# Shaping a minibinder for a rhodanese domain

The target is a rhodanese domain-containing protein from the Chlorella clade.

Target sequence: MSTTAAVGLLAPARVKALLRGAEGGEDKVLVIDVRDSDFAGGHIRGAVNIAAETFCDDNRVDELVALCQGMDTVVLHCFLSQQRGPFCAQRLAERMEEAGGAHPEVCVMAGGWRRFRRELKEDDYDLVEDYVD

Starting binder: QPFDLKKMFKEVGDPEEYFRTLLFFIEFRTRLFKLMESGEDPFFDEEEKKEIRATYEELMELEAEFLKENQ

Predicted structure:
Amino acid sequence: MSTTAAVGLLAPARVKALLRGAEGGEDKVLVIDVRDSDFAGGHIRGAVNIAAETFCDDNRVDELVALCQGMDTVVLHCFLSQQRGPFCAQRLAERMEEAGGAHPEVCVMAGGWRRFRRELKEDDYDLVEDYVD
Amino acid sequence: QPFDLKKMFKEVGDPEEYFRTLLFFIEFRTRLFKLMESGEDPFFDEEEKKEIRATYEELMELEAEFLKENQ
């Protein structure tokens, strides 16, 4: 029986720090937002929106593994990051390990979009797109 | 939108992948519970804690059902 792939957990503040570090040419970060009907209302700048159902298809997940090549960290989240986000992160991490070679750290953003939005400060609004207050 | 855990796991057709995914969720939730109990829990407010506890109970029911059907 295979071991479960490792998936990290990051608070929204750490995700903000990663996004700010990437602006300065530090580690490369990709955010994958797995919301579907609840995606409206704003999202993290540069996030790729891929509905969680996509992660049930091995071929589709393998395409995402390729998309993540060259990243240092991939952060997944949904609205709450309690079900969809962790599921997708686990699927992605498993397929990355099966593909072999070096791969990014795969993490879930705790609290999801709800928490990230709630913790936005005045200087943080450049980190979101399509935001509706 | 209500999260539909059973629907999501139904899309994972292979029983071994279903069970491995279920175990991941249980381990992930256990880690969340430990964070919530530590007294150094900056991650979760009370609404989130209530949600996490309810979800964990649901996962434990799914595990029990799977084990009965796939001994």
């Amino acid at each position: 029986m295979s071991t479960t792939a490792a998936v990290g957990l990051l608070a929204p503040a750490r995700v903000k720090a990663l996004l700010r570090g990437a602006e300065g040419g530090e580690d490369k970060v990709l955010v994958i937002d797995v919301r579907d009907s609840d995606f409206a209302g704003g999202h993290i700048r540069g996030a790729v929106n891929i509905a969680a159902e996509t992660f049930c298809d091995d071929n589709r997940v393998d395409e995402l593994v390729a998309l993540c090549q060259g990243m240092d960290t991939v952060v997944l989240h949904c609205f709450l990051s309690q079900q969809r986000g962790p599921f997708c992160a686990q699927r992605l991490a498993e397929r990355m390990e099966e593909a072999g070679g070096a791969h990014p750290e795969v993490c879930v953003m705790a609290g999801g979009w709800r928490r990230f939005r709630r913790e936005l400060k005045e200087d943080d609004y450049d980190l979101v797109e399509d935001y509706v207050d | 939108q209500p999260f539909d855990l059973k629907k999501m796991f139904k899309e994972v057709g292979d029983p071994e992948e279903y069970f491995r995914t279920l175990l991941f969720f249980i381990e992930f939730r256990t880690r969340l519970f430990k964070l919530m109990e530590s007294g150094e829990d900056p991650f979760f407010d009370e609404e989130e804690k209530k949600e996490i506890r309810a979800t964990y109970e649901e996962l434990m029911e799914l595990e029990a059902e799977f084990l009965k059907e796939n001994q």

Every structure and every verdict on binding here comes from computation, not measurement.

## 1. E17K+T21M+F25M+R29Y

All four mutations lie in the binder's helix 2. Its Glu17 pairs with target Arg91 but sits near the like-charged Asp58. Binder Thr21 touches target Phe87, Phe25 covers target Gln83, Pro86 and Phe87, and Arg29 hydrogen-bonds to the backbone of target Gln82.

Predicted affinity increases greatly, and this becomes the working design. Lys17 forms a salt bridge with target Asp58, and Met21 reaches across target Phe87, Gln90 and Arg91. Met25 keeps only the proline contact, while Tyr29 preserves the backbone bond. Relieved repulsion and wider nonpolar contact probably help, though no single mutation can be credited.

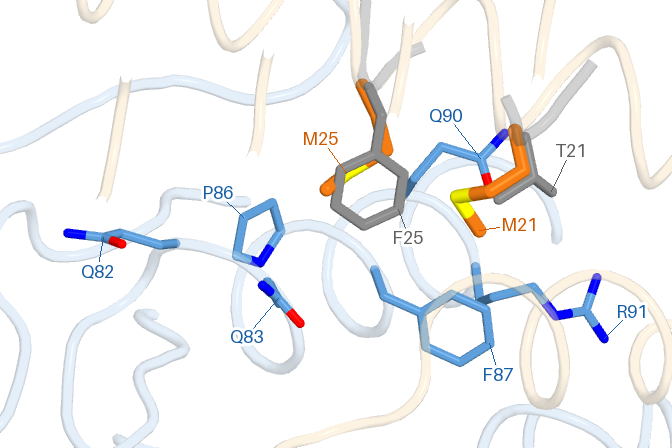
F25M and T21M near target Pro86, Phe87 and Arg91, with old side chains gray, new ones orange and target residues blue. These views use one predicted model apiece and draw its polar contacts as dashes; a bond that most other predictions lack is treated as absent in the text.

## 2. R31N+F44L

Binder Arg31, in helix 2, hydrogen-bonds to the backbone of target Val7. Phe44, in the following binder loop, grazes target Arg115.

The variant is predicted to bind much worse and is dropped. Asn31 makes no lasting contact, and Leu44 stays marginal. Asparagine is probably too short to reach the backbone that arginine holds, although the loop mutation may also contribute.

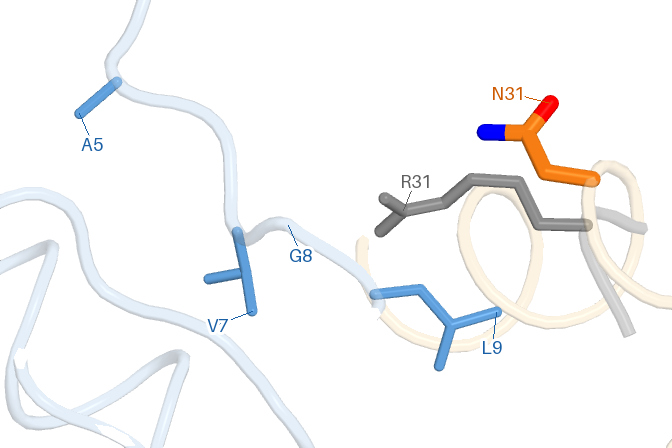
R31N near target Val7, Gly8 and Leu9.

## 3. L5A+E11D+E51M

In binder helix 1, Leu5 touches target Gln83 and Glu11 touches target Cys56. In helix 3, Glu51 hydrogen-bonds to target Gln82 and pairs with target Arg114.

This is a far poorer predicted binder, so the working design stands. Ala5 scarcely reaches its partner, Asp11 keeps its contact, and Met51 exchanges both polar bonds for contact with target Leu80. The cost may come from thinner packing, lost polar bonds or both.

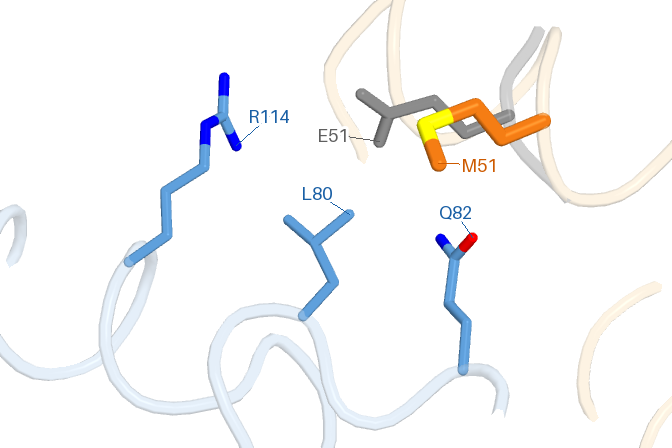
E51M beside target Leu80, Gln82 and Arg114.

## 4. L32A+E47S

Leu32 of binder helix 2 rests against target Leu9, while Glu47 of helix 3 forms a salt bridge with target Arg114.

Predicted affinity decreases sharply, and neither mutation is kept. Ala32 loses the target and Ser47 only brushes the arginine. Binder Phe43 and Phe44 now meet target Leu9, apparently without making up for the loss of a hydrophobic contact and a charge pair.

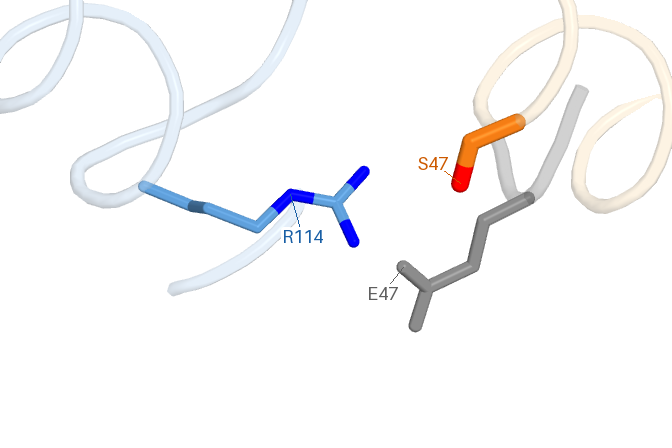
E47S next to target Arg114.

## 5. E48M+E51A

This step replaces two acids in binder helix 3. Glu48 pairs with target Arg114, Arg115 and Arg118, and Glu51 bonds to target Gln82 and Arg114.

The result is predicted to bind worse and is set aside. Met48 lies against target Gln82, which Ala51 hardly reaches, and binder Phe43 loses part of its footing. Neutral side chains cannot balance an arginine cluster, a likely reason for the decline.

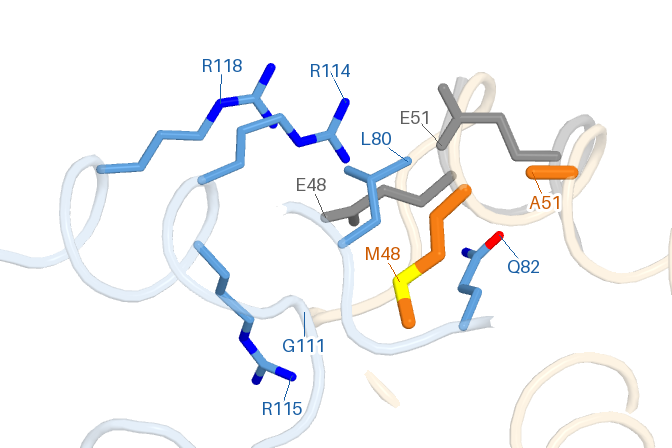
E48M and E51A with target Gln82, Arg114, Arg115 and Arg118.

## 6. L5Q+M25I+E51L

Each binder helix takes one mutation. Leu5 contacts target Gln83, Met25 contacts target Pro86, and Glu51 bonds to target Gln82 and Arg114.

A large decrease in predicted affinity leaves the working design unchanged. Gln5 and Ile25 keep their partners, but Leu51 makes only glancing contacts, and binder Phe24 comes off target Pro86. Lost polar bonds may matter, and the β-branched isoleucine may disturb its neighbor.

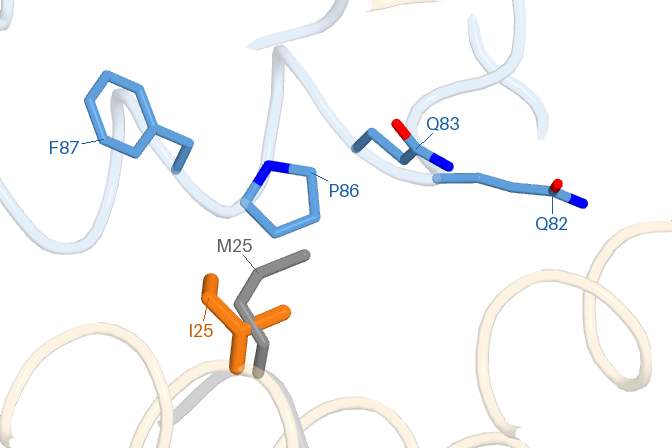
M25I near target Gln83, Pro86 and Phe87.

## 7. R20L+F43V+I52S

Binder Arg20, in helix 2, pairs with target Glu94, and Ile52, in helix 3, touches target Gln82. The binder loop's Phe43 lies against target Ala11, Pro12, Ala110 and Arg115, and its backbone bonds to that arginine.

The variant is a much poorer predicted binder and is discarded. Leu20 and Val43 both disengage, while Ser52 hydrogen-bonds to target Gln82. That bond seems too little to offset losses in separate parts of the interface.

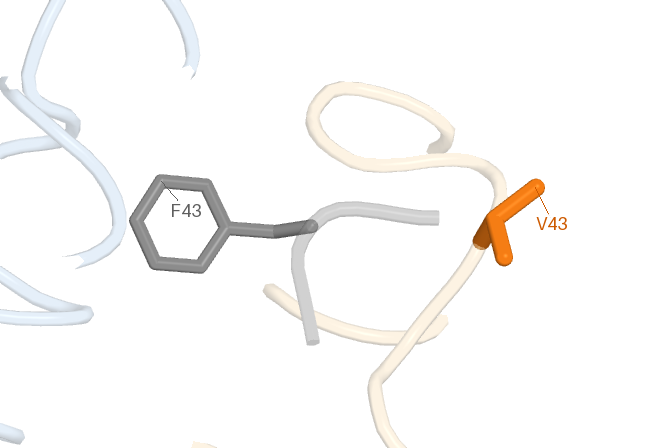
F43V, with the old binder laid onto the new pose and no target residue close enough to draw.

## 8. F3K+D45T

Phe3, near the binder's N-terminus, contacts target Gln83, Arg84 and Phe87. Binder Asp45, in the loop before helix 3, pairs with target Arg118.

Predicted affinity decreases, so the pair is not retained. Neither new residue holds the target, and binder contacts shift at Met8, Val12 and Met21. Lysine may be unwelcome near target Arg84, but its effect cannot be separated from the lost salt bridge.

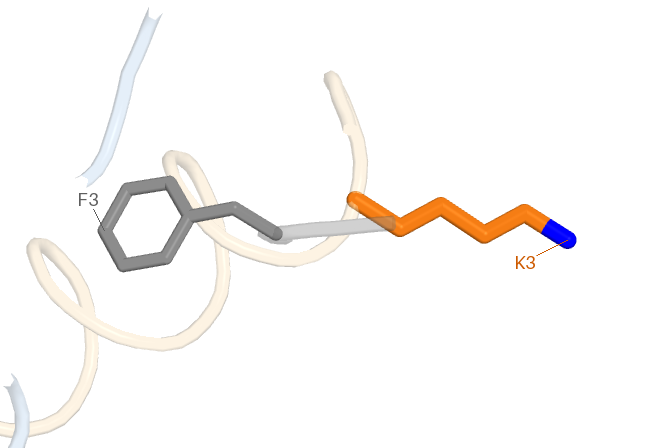
F3K, with the old binder overlaid on the new pose and no target residue within drawing range.

## 9. E27N+F28L+R31K+E48R

In binder helix 2, Glu27 skims target Ala5, Phe28 sits against target Leu9, Pro86 and Val108, and Arg31 bonds to target Val7. Binder Glu48 engages the target's arginine cluster.

This combination is predicted to bind far worse and is abandoned. Its placement on the target is too uncertain for contacts to be read. Repulsion between Arg48 and the target's arginines is plausible, but only on general chemical grounds.

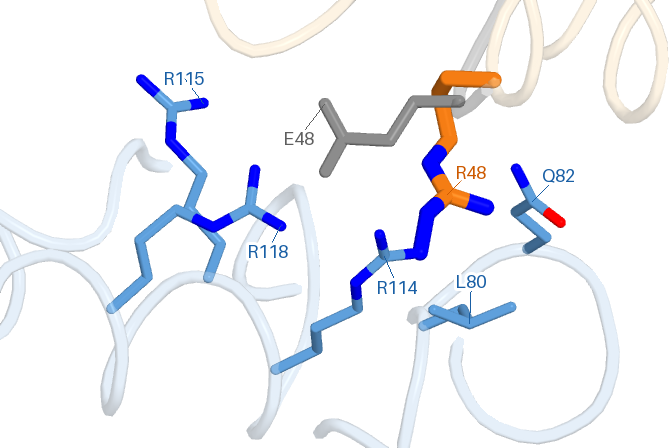
E48R with target Arg114, Arg115 and Arg118.

## 10. Q1H+F43Y

The binder's terminal Gln1 lightly touches target Ser37. Its Phe43 occupies the patch formed by target Ala11, Pro12, Ala110 and Arg115.

Predicted affinity is essentially unchanged, and the working design stays. His1 has no stable partner. Tyr43 keeps the backbone bond and both alanine contacts, loses the other packing, and hydrogen-bonds to the backbone of target Ala11. Gain and loss may roughly cancel.

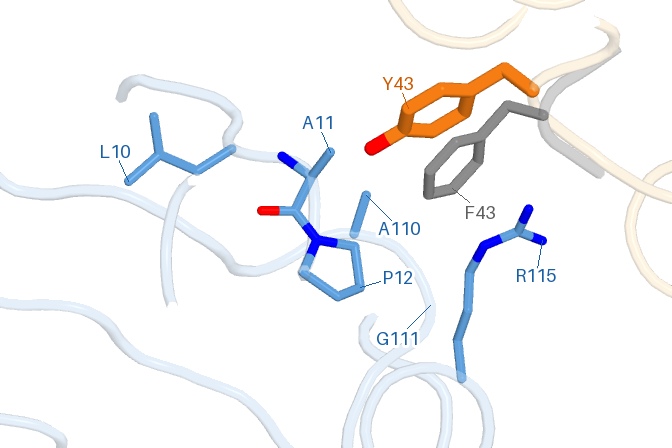
F43Y among target Ala11, Pro12, Ala110 and Arg115.

## 11. L5Q+L32Q+L35V+F43H

Binder Leu5 touches target Gln83, while Leu32 and Leu35 of helix 2 both meet target Leu9. Binder Phe43 covers the patch around target Ala11 and Ala110.

The mutations give a poorer predicted binder and are left behind. Gln5 keeps its contact, but Gln32 and Val35 largely release target Leu9, and His43 touches only target Arg115. Reduced hydrophobic contact probably outweighs a new salt bridge from binder Asp41 to that arginine.

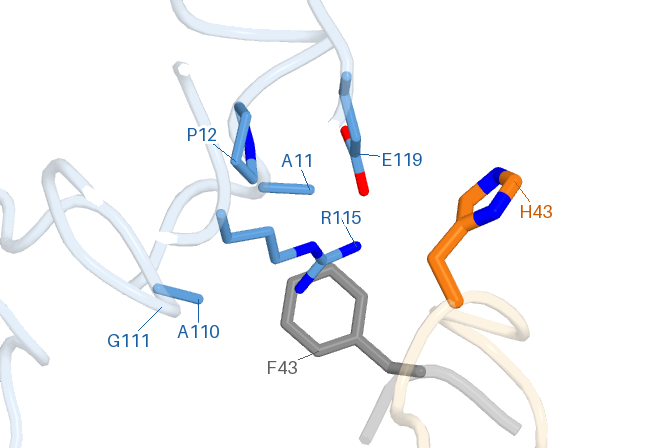
F43H near target Ala11, Ala110 and Arg115.

## 12. F9L+F43L+F44W+E48L

Phe9 of binder helix 1 contacts target Phe87. In the binder loop, Phe43 covers its patch and Phe44 grazes target Arg115, while nearby Glu48 bridges the target's arginines.

Predicted affinity decreases steeply, and nothing carries forward. Leu9 and Leu43 preserve most of the old contacts, Trp44 reaches target Leu9, and Leu48 meets target Gln82. The salt bridges of binder positions 48 and 51 vanish, making lost charge pairing a likely contributor.

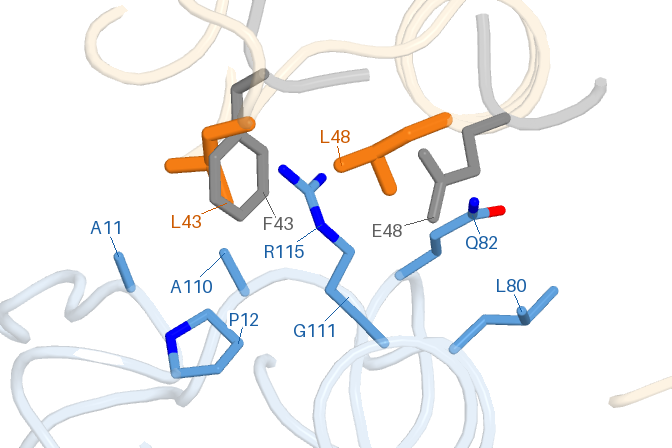
F43L and E48L with target Ala11, Gln82, Ala110 and Arg115.

## 13. M8L+V12L+F43G

In binder helix 1, Met8 touches target Glu53, Cys56 and Phe87, and Val12 touches target Phe87 and Arg91. Binder Phe43 spans target Ala11, Pro12, Ala110 and Arg115.

The variant is predicted to bind better and becomes the working design. Leu8 contacts target Ala52, Glu53 and Phe87, and Leu12 adds target Cys56. The Gly43 backbone bonds to target Arg118, and binder Asp41 pairs with target Arg115. Leucine favors helices and may fit this surface better, while glycine may let the loop adjust. The ring at position 43 is evidently dispensable in this setting.

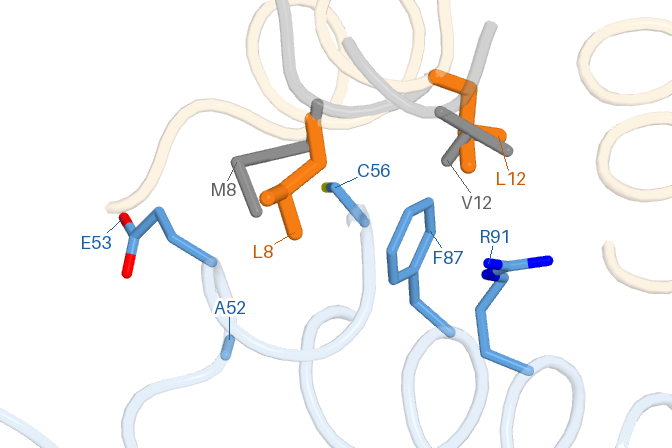
M8L and V12L beside target Ala52, Glu53, Cys56, Phe87 and Arg91.

## 14. F28Y+T55N

Phe28 of binder helix 2 nestles against target Leu9, Pro86 and Val108. Thr55 of helix 3 touches and hydrogen-bonds to target Gln83.

Predicted affinity increases, and both mutations join the working design. Tyr28 keeps the ring's contacts and bonds to the backbone of target Ser81, while Asn55 bonds to target Gln82 as well as Gln83. Either added bond could explain the gain, which comes despite some lost contacts at binder Tyr29 and Leu32.

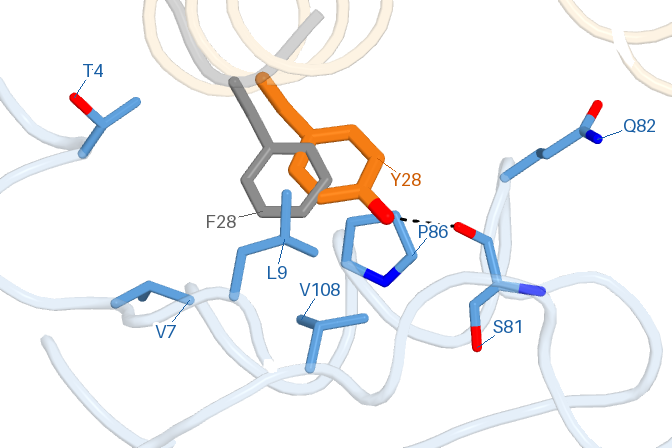
F28Y with target Leu9, Ser81, Pro86 and Val108.

## 15. M21T+Y28F+G43P

Binder Met21 spans target Phe87, Gln90 and Arg91, and Tyr28 bonds to target Ser81. The backbone of binder Gly43 now bonds to target Arg115.

This is a poorer predicted binder and is not adopted. Thr21 keeps target Phe87 and bonds to Gln90 but loses Arg91, and Phe28 lacks the hydroxyl bond. Pro43 retains the backbone bond, although binder Pro42 loses its own. Shorter reach, the missing hydroxyl and a stiffer loop are all possible causes.

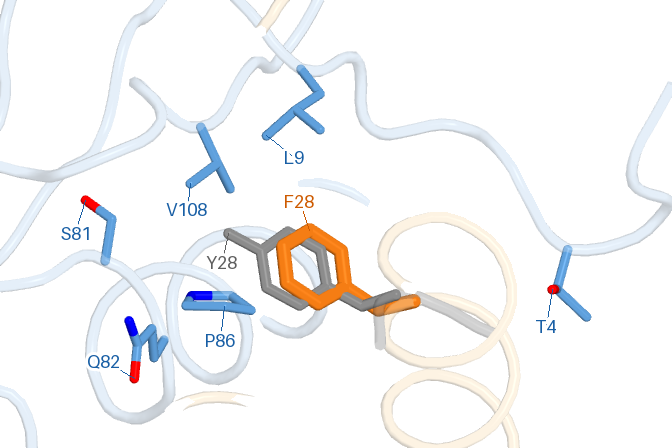
Y28F near target Leu9, Ser81 and Pro86.

## 16. P2L+D4V

In the binder's N-terminal loop, Pro2 touches target Asp38 and Asp4 just reaches target Gln83.

Predicted affinity holds about level, so the working design is retained. Leu2 moves to target Gln83, while Val4 contacts target Arg84 and bonds through its backbone to Gln83. This tail seems able to exchange contacts with little consequence.

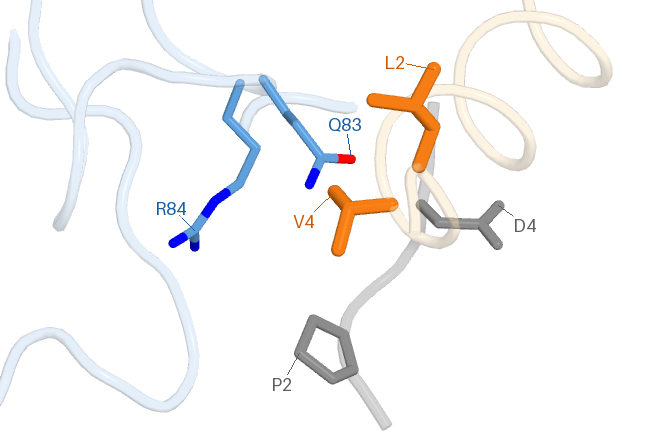
P2L and D4V by target Gln83 and Arg84, with the old binder laid onto the new pose.

## 17. E51S+E61K

Both positions belong to binder helix 3. Glu51 pairs with target Arg114, whereas Glu61 has no regular target partner.

The variant is predicted to bind about equally well and is not taken forward. Ser51 hydrogen-bonds to target Gln82, and Lys61 remains unengaged. Since the nonpolar replacements at position 51 all appear in poorer predicted binders, polarity may matter more than charge here, though each came with other mutations.

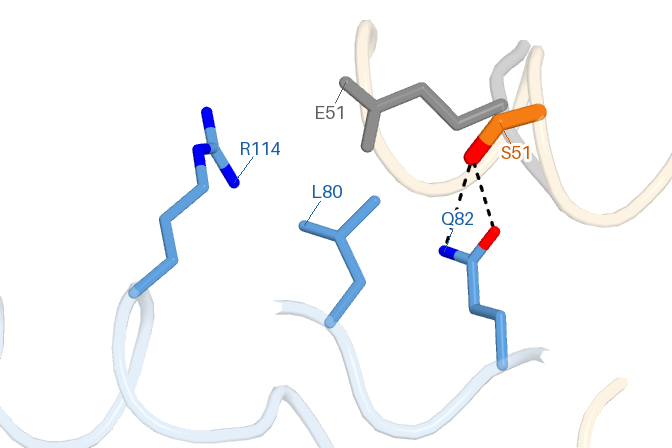
E51S beside target Leu80, Gln82 and Arg114.

## 18. P2L+F3S+Y28F+D45T

Binder Pro2 touches target Asp38, and Phe3 by now only skims target Asp36 and Arg84. Binder Tyr28 bonds to target Ser81, and Asp45 pairs with target Arg118.

Little changes in predicted affinity, and the working design stands. Leu2, Ser3 and Thr45 make faint contacts at most, and Phe28 keeps its packing without the hydrogen bond. A new salt bridge from binder Asp4 to target Arg84 may compensate. Neither the hydroxyl at position 28 nor the acid at 45 appears essential.

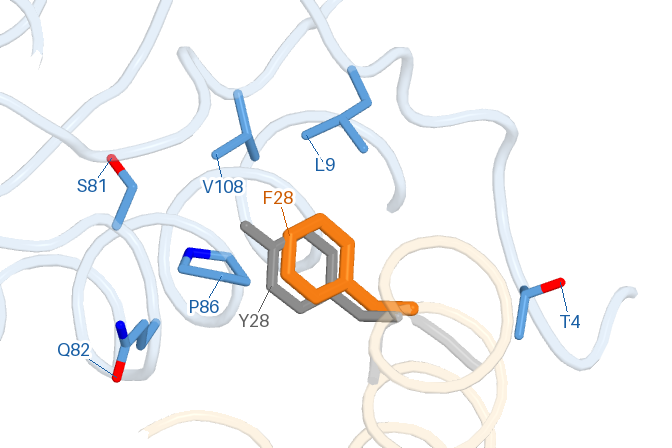
Y28F among target Leu9, Ser81, Pro86 and Val108.

## The resulting design

The best design comes from step 14 and is predicted to bind far better than the start. It carries M8L+V12L+E17K+T21M+F25M+F28Y+R29Y+F43G+T55N.

Final sequence: QPFDLKKLFKELGDPEKYFRMLLFMIEYYTRLFKLMESGEDPGFDEEEKKEIRANYEELMELEAEFLKENQ

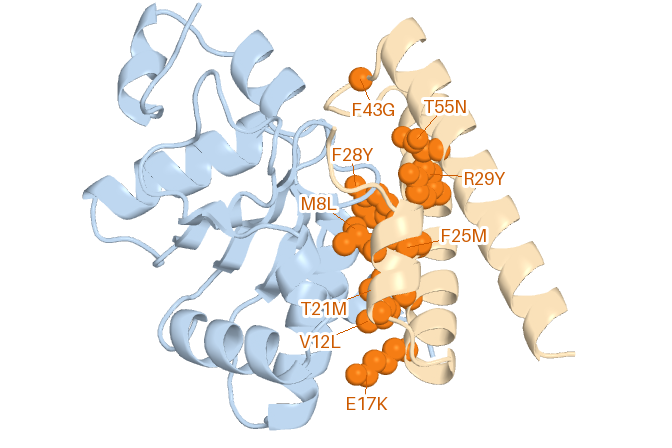
The whole final complex, with the target pale blue, the binder pale orange and side chains that differ from the start as orange spheres.

## What this target wants from a binder

The predictions favor a hydrophobic center, although grouped mutations make each position's role an inference. Binder Leu8, Phe9, Leu12 and Met21 gather around target Phe87. Binder Phe24, Met25 and an aromatic ring at position 28 cover target Pro86, with that ring also reaching target Leu9 and Val108.

Around this center they favor matched polar groups. Binder Lys17 faces target Asp58, Arg20 faces target Glu94, and Glu47 and Glu48 meet the cluster of target Arg114, Arg115 and Arg118. Binder Arg31 reaches the backbone of target Val7, while Tyr29, Asn55 and a polar residue at 51 suit the surface around target Gln82. Binder position 43 accepts glycine or an aromatic ring, depending on its setting.

Changes to avoid, judging by the poorer predicted binders, are removing or reversing the charge at binder position 48, making 51 nonpolar, shortening Arg31, and replacing Leu5 or Leu32 with small or polar residues.